Binding an XRE family transcriptional regulator with a nanobody

A lone phenylalanine, set in a loop between a glycine and a proline, is the only aromatic residue at this site on our target, an XRE family transcriptional regulator from Desulfatibacillum.

The target sequence: MKKTDPICPGCGASMPLCTKEATIQFRGREITVEVACHVCPDCGLEAGTPEQACTIQAAIAEAYRFQEGMMTGREITETRWSKGLSQEELAEKTGFPLREIQCWEAGAIQSREQDDLLRQILTDESSI

The starting nanobody: EVQLVESGGGLVQAGGSLRLSCVASGITLSGKPMAWYRQPPGNERDWVATIYRNSIAYADSVKGRFTVSRDNAKNTLYLQMNSLEPEDTATYYCWDTTSRIWGQGTLVTVSS

Every structure and binding verdict here comes from computation, and none from experiment. Residues are numbered sequentially along each chain, without an antibody scheme.

That phenylalanine is target F96. The binder's framework meets its loop through Y37 and W47, while CDR2 lies along the target's helical stretch from E113 to I121. Each mutant is made from, and compared with, the best design so far, the parent.

1. Binder P33 in CDR1 rests on target I121, while binder Y58 in CDR2 has no steady partner. Does binding survive P33V and Y58H intact? Prediction: Yes, and it improves, so both carry forward. V33 touches target T94 as well as I121, H58 hydrogen-bonds to target E113 through backbone and side chain, and binder A57 reaches target L117. Either edit could be responsible.

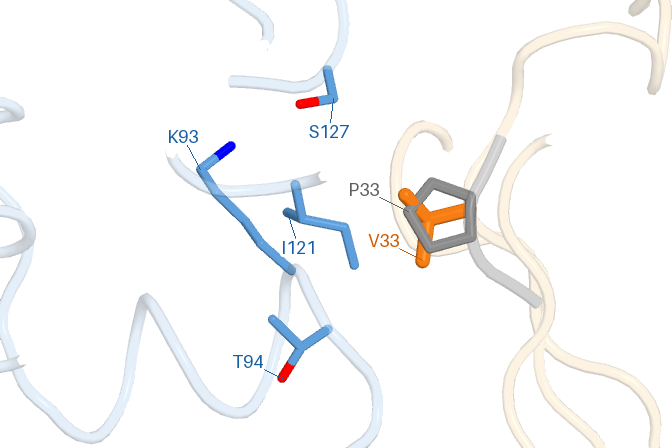
P33V beside target K93, T94, I121 and S127, with the old side chain gray, the new orange and the target blue. Dashes in these pictures mark polar contacts in a single prediction; the discussion ignores those that don't recur across predictions.

2. Binder I56 in CDR2 only grazes target E113. Tighter or looser binding after I56V? Prediction: Tighter, and this becomes the parent. Valine grazes the same residue, so the contacts do not explain the gain.

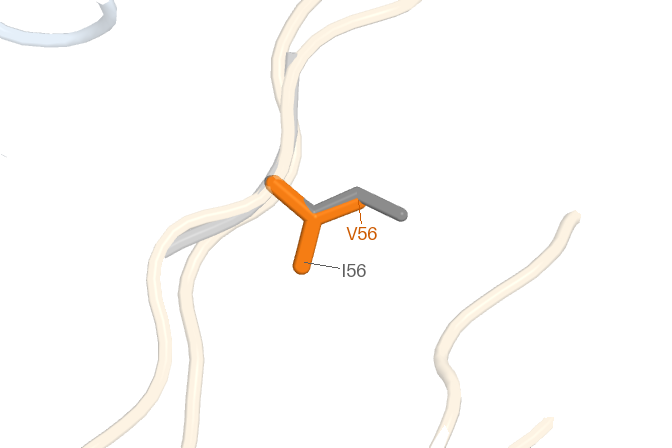
I56V, with no target residue near enough to draw.

3. Binder S55 in CDR2 hydrogen-bonds to target Q120. What should we expect of S55L? Prediction: Probably improved binding, and the edit stays. Leucine gives up the bond but lies against target D116, L117 and Q120. Covering this helix face is likely worth more than the polar link.

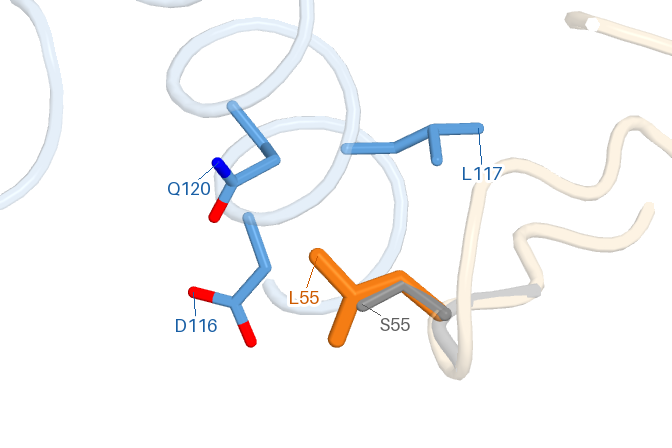
S55L with target D116, L117 and Q120.

4. Binder A57 in CDR2 nestles among target F96, E113 and Q114. Does A57K compromise binding? Prediction: Yes, severely, and the parent stands. No reliable bound arrangement emerges. Lysine might seem a partner for the glutamate, but there is probably no room for it.

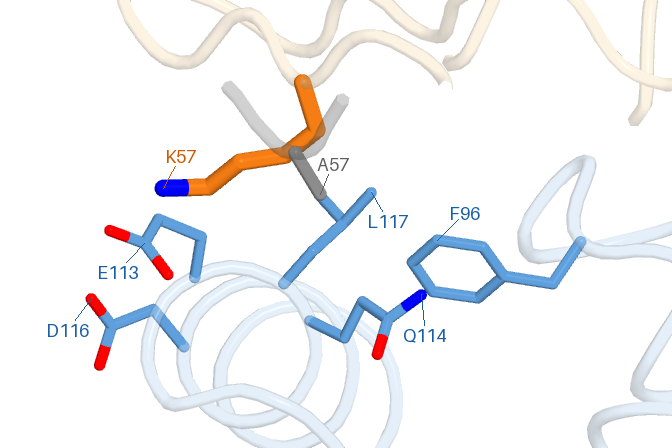
A57K with target F96, E113, Q114, D116 and L117.

5. Binder R53 in CDR2 and R100 in CDR3 form salt bridges with target D124 and E92, respectively. Do R53K and R100N strengthen the binder's hold? Prediction: Yes, and both are kept. K53 preserves its bridge, while N100 has no lasting contact. Binder W47 gains target Q114 and binder W95 gains target G95, though binder T97 stops leaning on target K93. The E92 bridge appears dispensable, but neither edit can claim the gain alone.

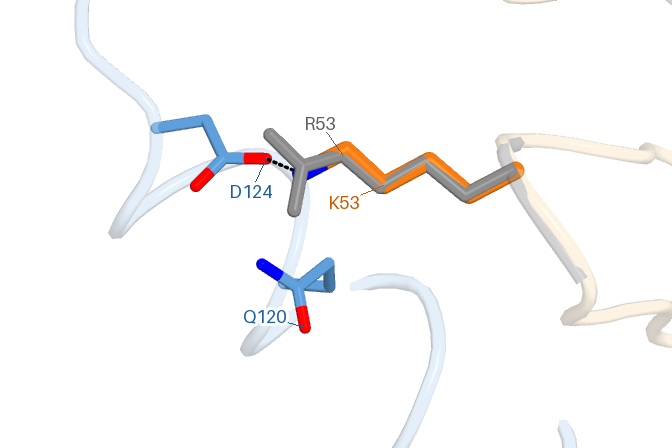
R53K with target Q120 and D124.

6. Binder T50 in CDR2 hydrogen-bonds to the backbone of target T94 and touches L117; binder H58 bonds to target E113. Is T50Y with H58K a neutral change for binding? Prediction: No, it is highly detrimental, and both are dropped. The mutant cannot be placed with confidence. A ring may crowd the threonine's space, although the lysine could also be at fault.

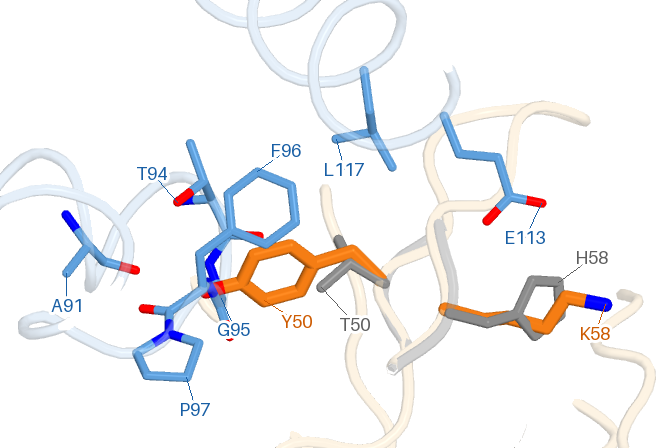
T50Y and H58K overlaid on the parent's pose, near target T94, F96, E113 and L117.

7. In CDR2, binder Y52 lies across target Q120, I121 and D124, hydrogen-bonding to the last, and binder L55 covers target D116, L117 and Q120. Does binding survive Y52H and L55N intact? Prediction: No, it weakens, so the parent stays. H52 keeps those neighbours and hydrogen-bonds to target Q120, D124 and S127. N55 bonds to target Q120 but loses D116 and L117. Extra hydrogen bonds apparently fail to repay the lost nonpolar surface.

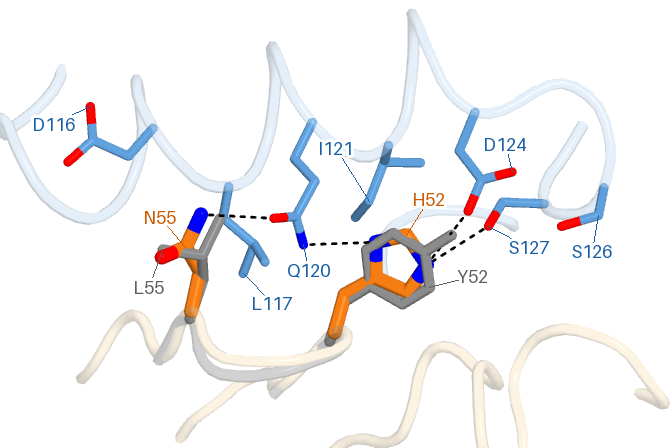
Y52H and L55N with target D116, L117, Q120, I121, D124 and S127.

8. Binder A35 in CDR1 just brushes target G95, while binder Y52 spans target Q120, I121 and D124. Tighter or looser after A35H and Y52R? Prediction: Far looser, and neither is kept. There is no dependable complex to inspect. Crowding at the target loop, loss of the tyrosine ring, or both could explain it.

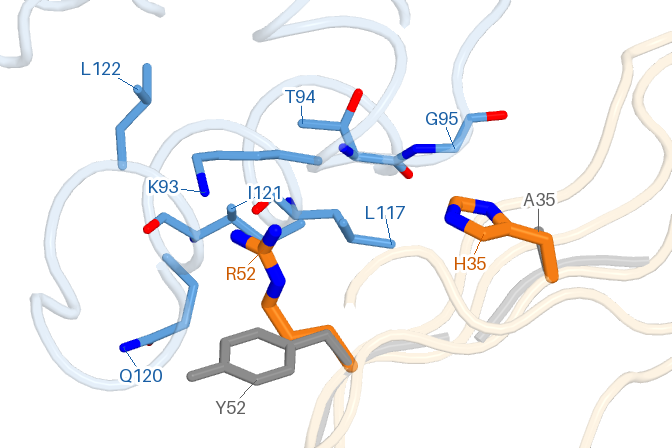
A35H and Y52R overlaid on the parent's pose, near target T94, G95, Q120 and I121.

9. Binder T50 meets target T94 and L117, and binder W95 in CDR3 rests against target E92 and G95. What is the expected outcome of T50W with W95Y? Prediction: Probably much diminished binding, so both are discarded. The binding geometry is uncertain. A second setback with a ring at position 50 suggests limited space, though neither ring is tested alone.

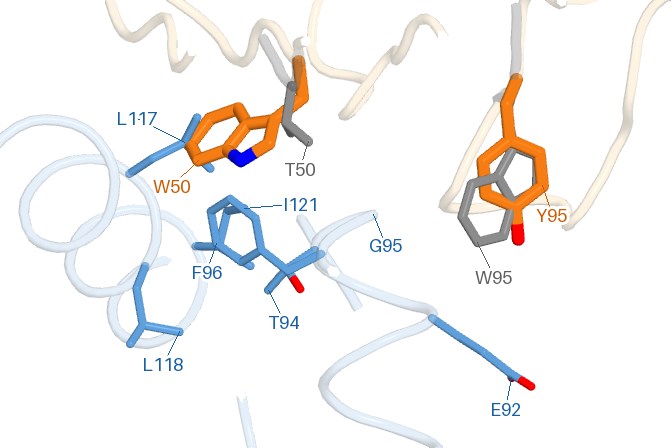
T50W and W95Y overlaid on the parent's pose, near target E92, T94, G95 and L117.

10. Return to binder A57, tucked against target F96, E113 and Q114. Does A57T compromise binding? Prediction: Yes, badly, and alanine stays. Threonine keeps these neighbours, and binder K63 gains a salt bridge to target E113. Yet binder W47 loses target Q114, and the backbone hydrogen bonds linking binder T50 and H58 to target T94 and E113 disappear. Even modest bulk here seems to shift the whole interface.

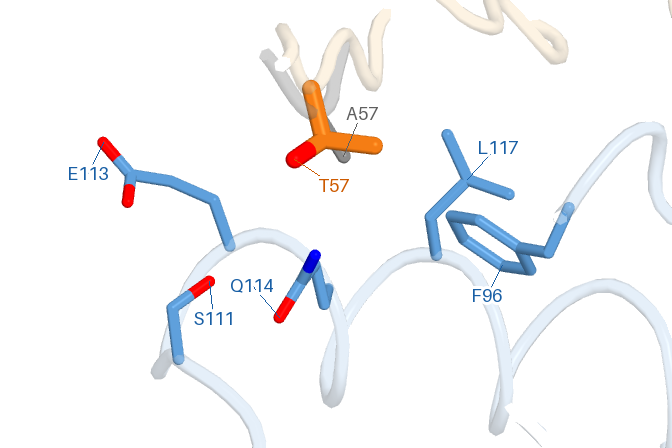
A57T with target F96, S111, E113, Q114 and L117.

11. Binder T97 in CDR3 hydrogen-bonds to the backbone of target K93. Does T97R strengthen the hold? Prediction: No, binding gets much weaker, and the edit is dropped. Arginine retains the bond and adds packing against K93, while binder A57 gains target L117, so the contacts do not explain the loss. Positive charge beside a lysine is one possible cause.

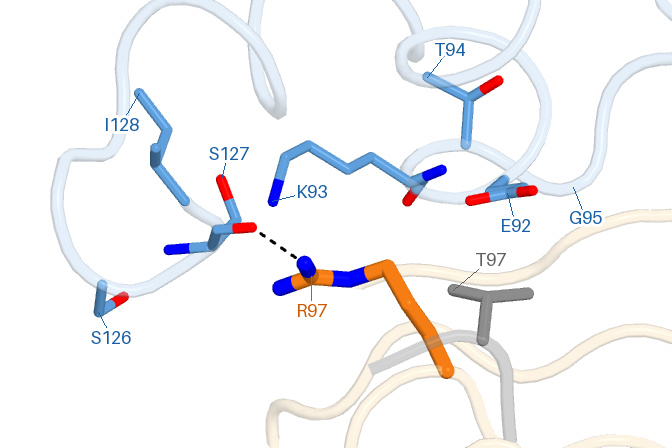
T97R with target E92, K93, T94 and G95.

12. Consider again binder Y52, over target Q120, I121 and D124. Is Y52T neutral for binding? Prediction: No, it is detrimental, and tyrosine remains. T52 touches target L117 and, along with binder N54, bonds to target Q120. Binder V33 loses target I121, and binder T97 loses its bond to target K93. Threonine is probably too short to replace the ring's coverage.

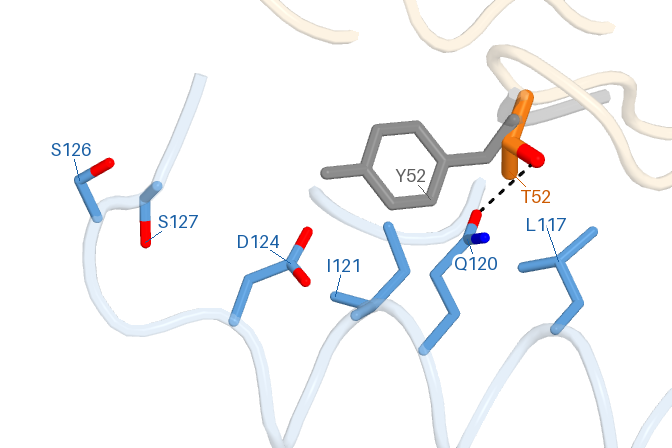
Y52T with target L117, Q120, I121 and D124.

13. The parent's T97 still bonds to the backbone of target K93. Does binding survive T97V? Prediction: Yes, essentially intact, though the parent is retained. Valine, similar in shape but lacking the hydroxyl, sits against target K93 and G95. Compact size may matter more here than the hydrogen bond.

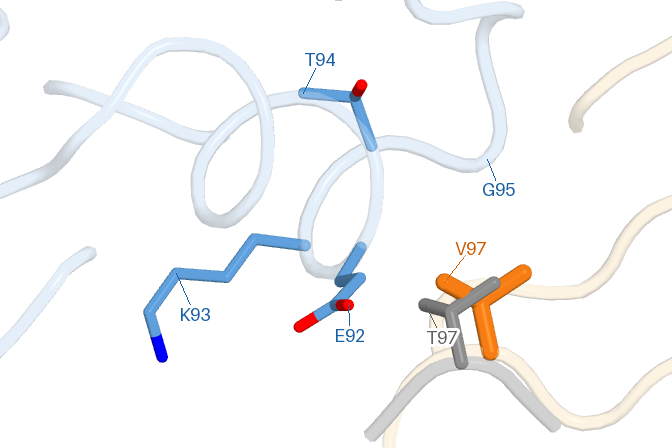
T97V with target E92, K93, T94 and G95.

14. Binder Y52 covers target Q120 and I121 and hydrogen-bonds to D124. Tighter or looser after Y52E? Prediction: Much looser, so the parent holds. No trustworthy placement is found. Glutamate removes the ring and likely brings negative charge near the target's aspartate.

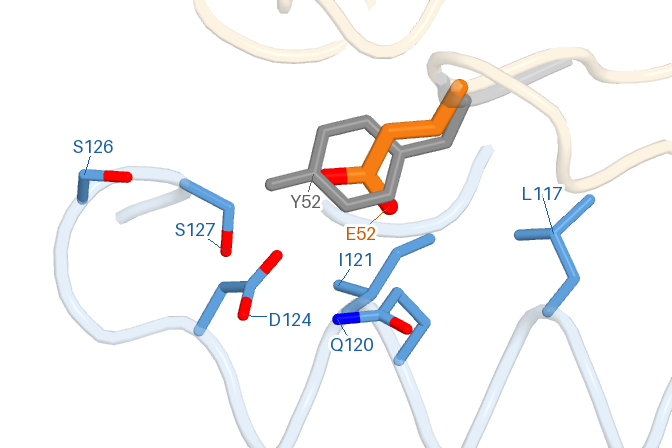
Y52E overlaid on the parent's pose, near target L117, Q120, I121 and D124.

15. Binder H58 hydrogen-bonds to target E113. What do we expect from H58Y, which restores the starting residue? Prediction: Probably unchanged binding, and histidine stays. Tyrosine makes no stable contact, and binder A57 loses target F96. The histidine's bonds thus seem to add little, hinting that P33V drove the first mutant's gain, although the background has since changed.

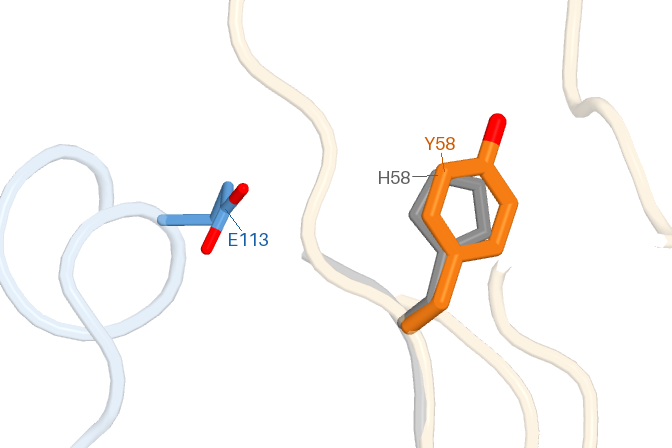
H58Y with target E113.

16. Binder V56 only skims target E113 and L117. Does V56P compromise binding? Prediction: No, binding is about the same, and valine is retained. Proline skims the same pair, while binder L55 loses target D116. This peripheral position seems to tolerate a stiffer backbone.

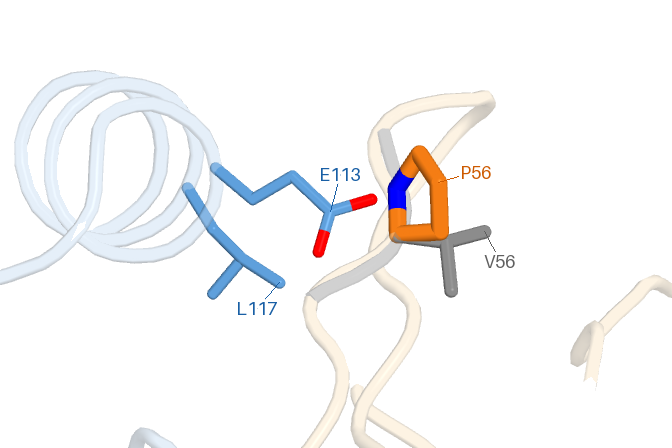
V56P with target E113 and L117.

The best design is mutant 5, carrying P33V, R53K, S55L, I56V, Y58H and R100N. It is predicted to bind far better than the start, with a confidently modelled interface.

Its sequence: EVQLVESGGGLVQAGGSLRLSCVASGITLSGKVMAWYRQPPGNERDWVATIYKNLVAHADSVKGRFTVSRDNAKNTLYLQMNSLEPEDTATYYCWDTTSNIWGQGTLVTVSS

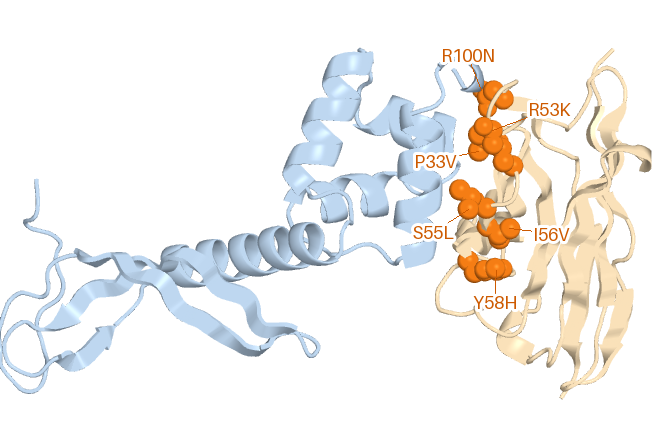
The final complex, target pale blue and binder pale orange, with side chains that differ from the start as orange spheres.

So what does this target want? Along the target stretch from D116 to D124, the predictions favor a binder with tyrosine at 52, leucine at 55 and a positive residue at 53 facing the aspartate. Around target F96, they favor a close fit: alanine at binder 57, probably a small threonine at 50, and valine at 33, with binder Y37, W47 and W95 holding the loop. Binder 97 accepts threonine or valine, and 56 valine or proline, while the polar contacts of binder 58 and 100 appear optional.

The predictions argue against enlarging binder 57, placing arginine at 97, or trading the ring at 52 for a short or acidic side chain. Less certainly, they also discourage an aromatic ring at 50. Added hydrogen bonds seem a poor exchange for close packing.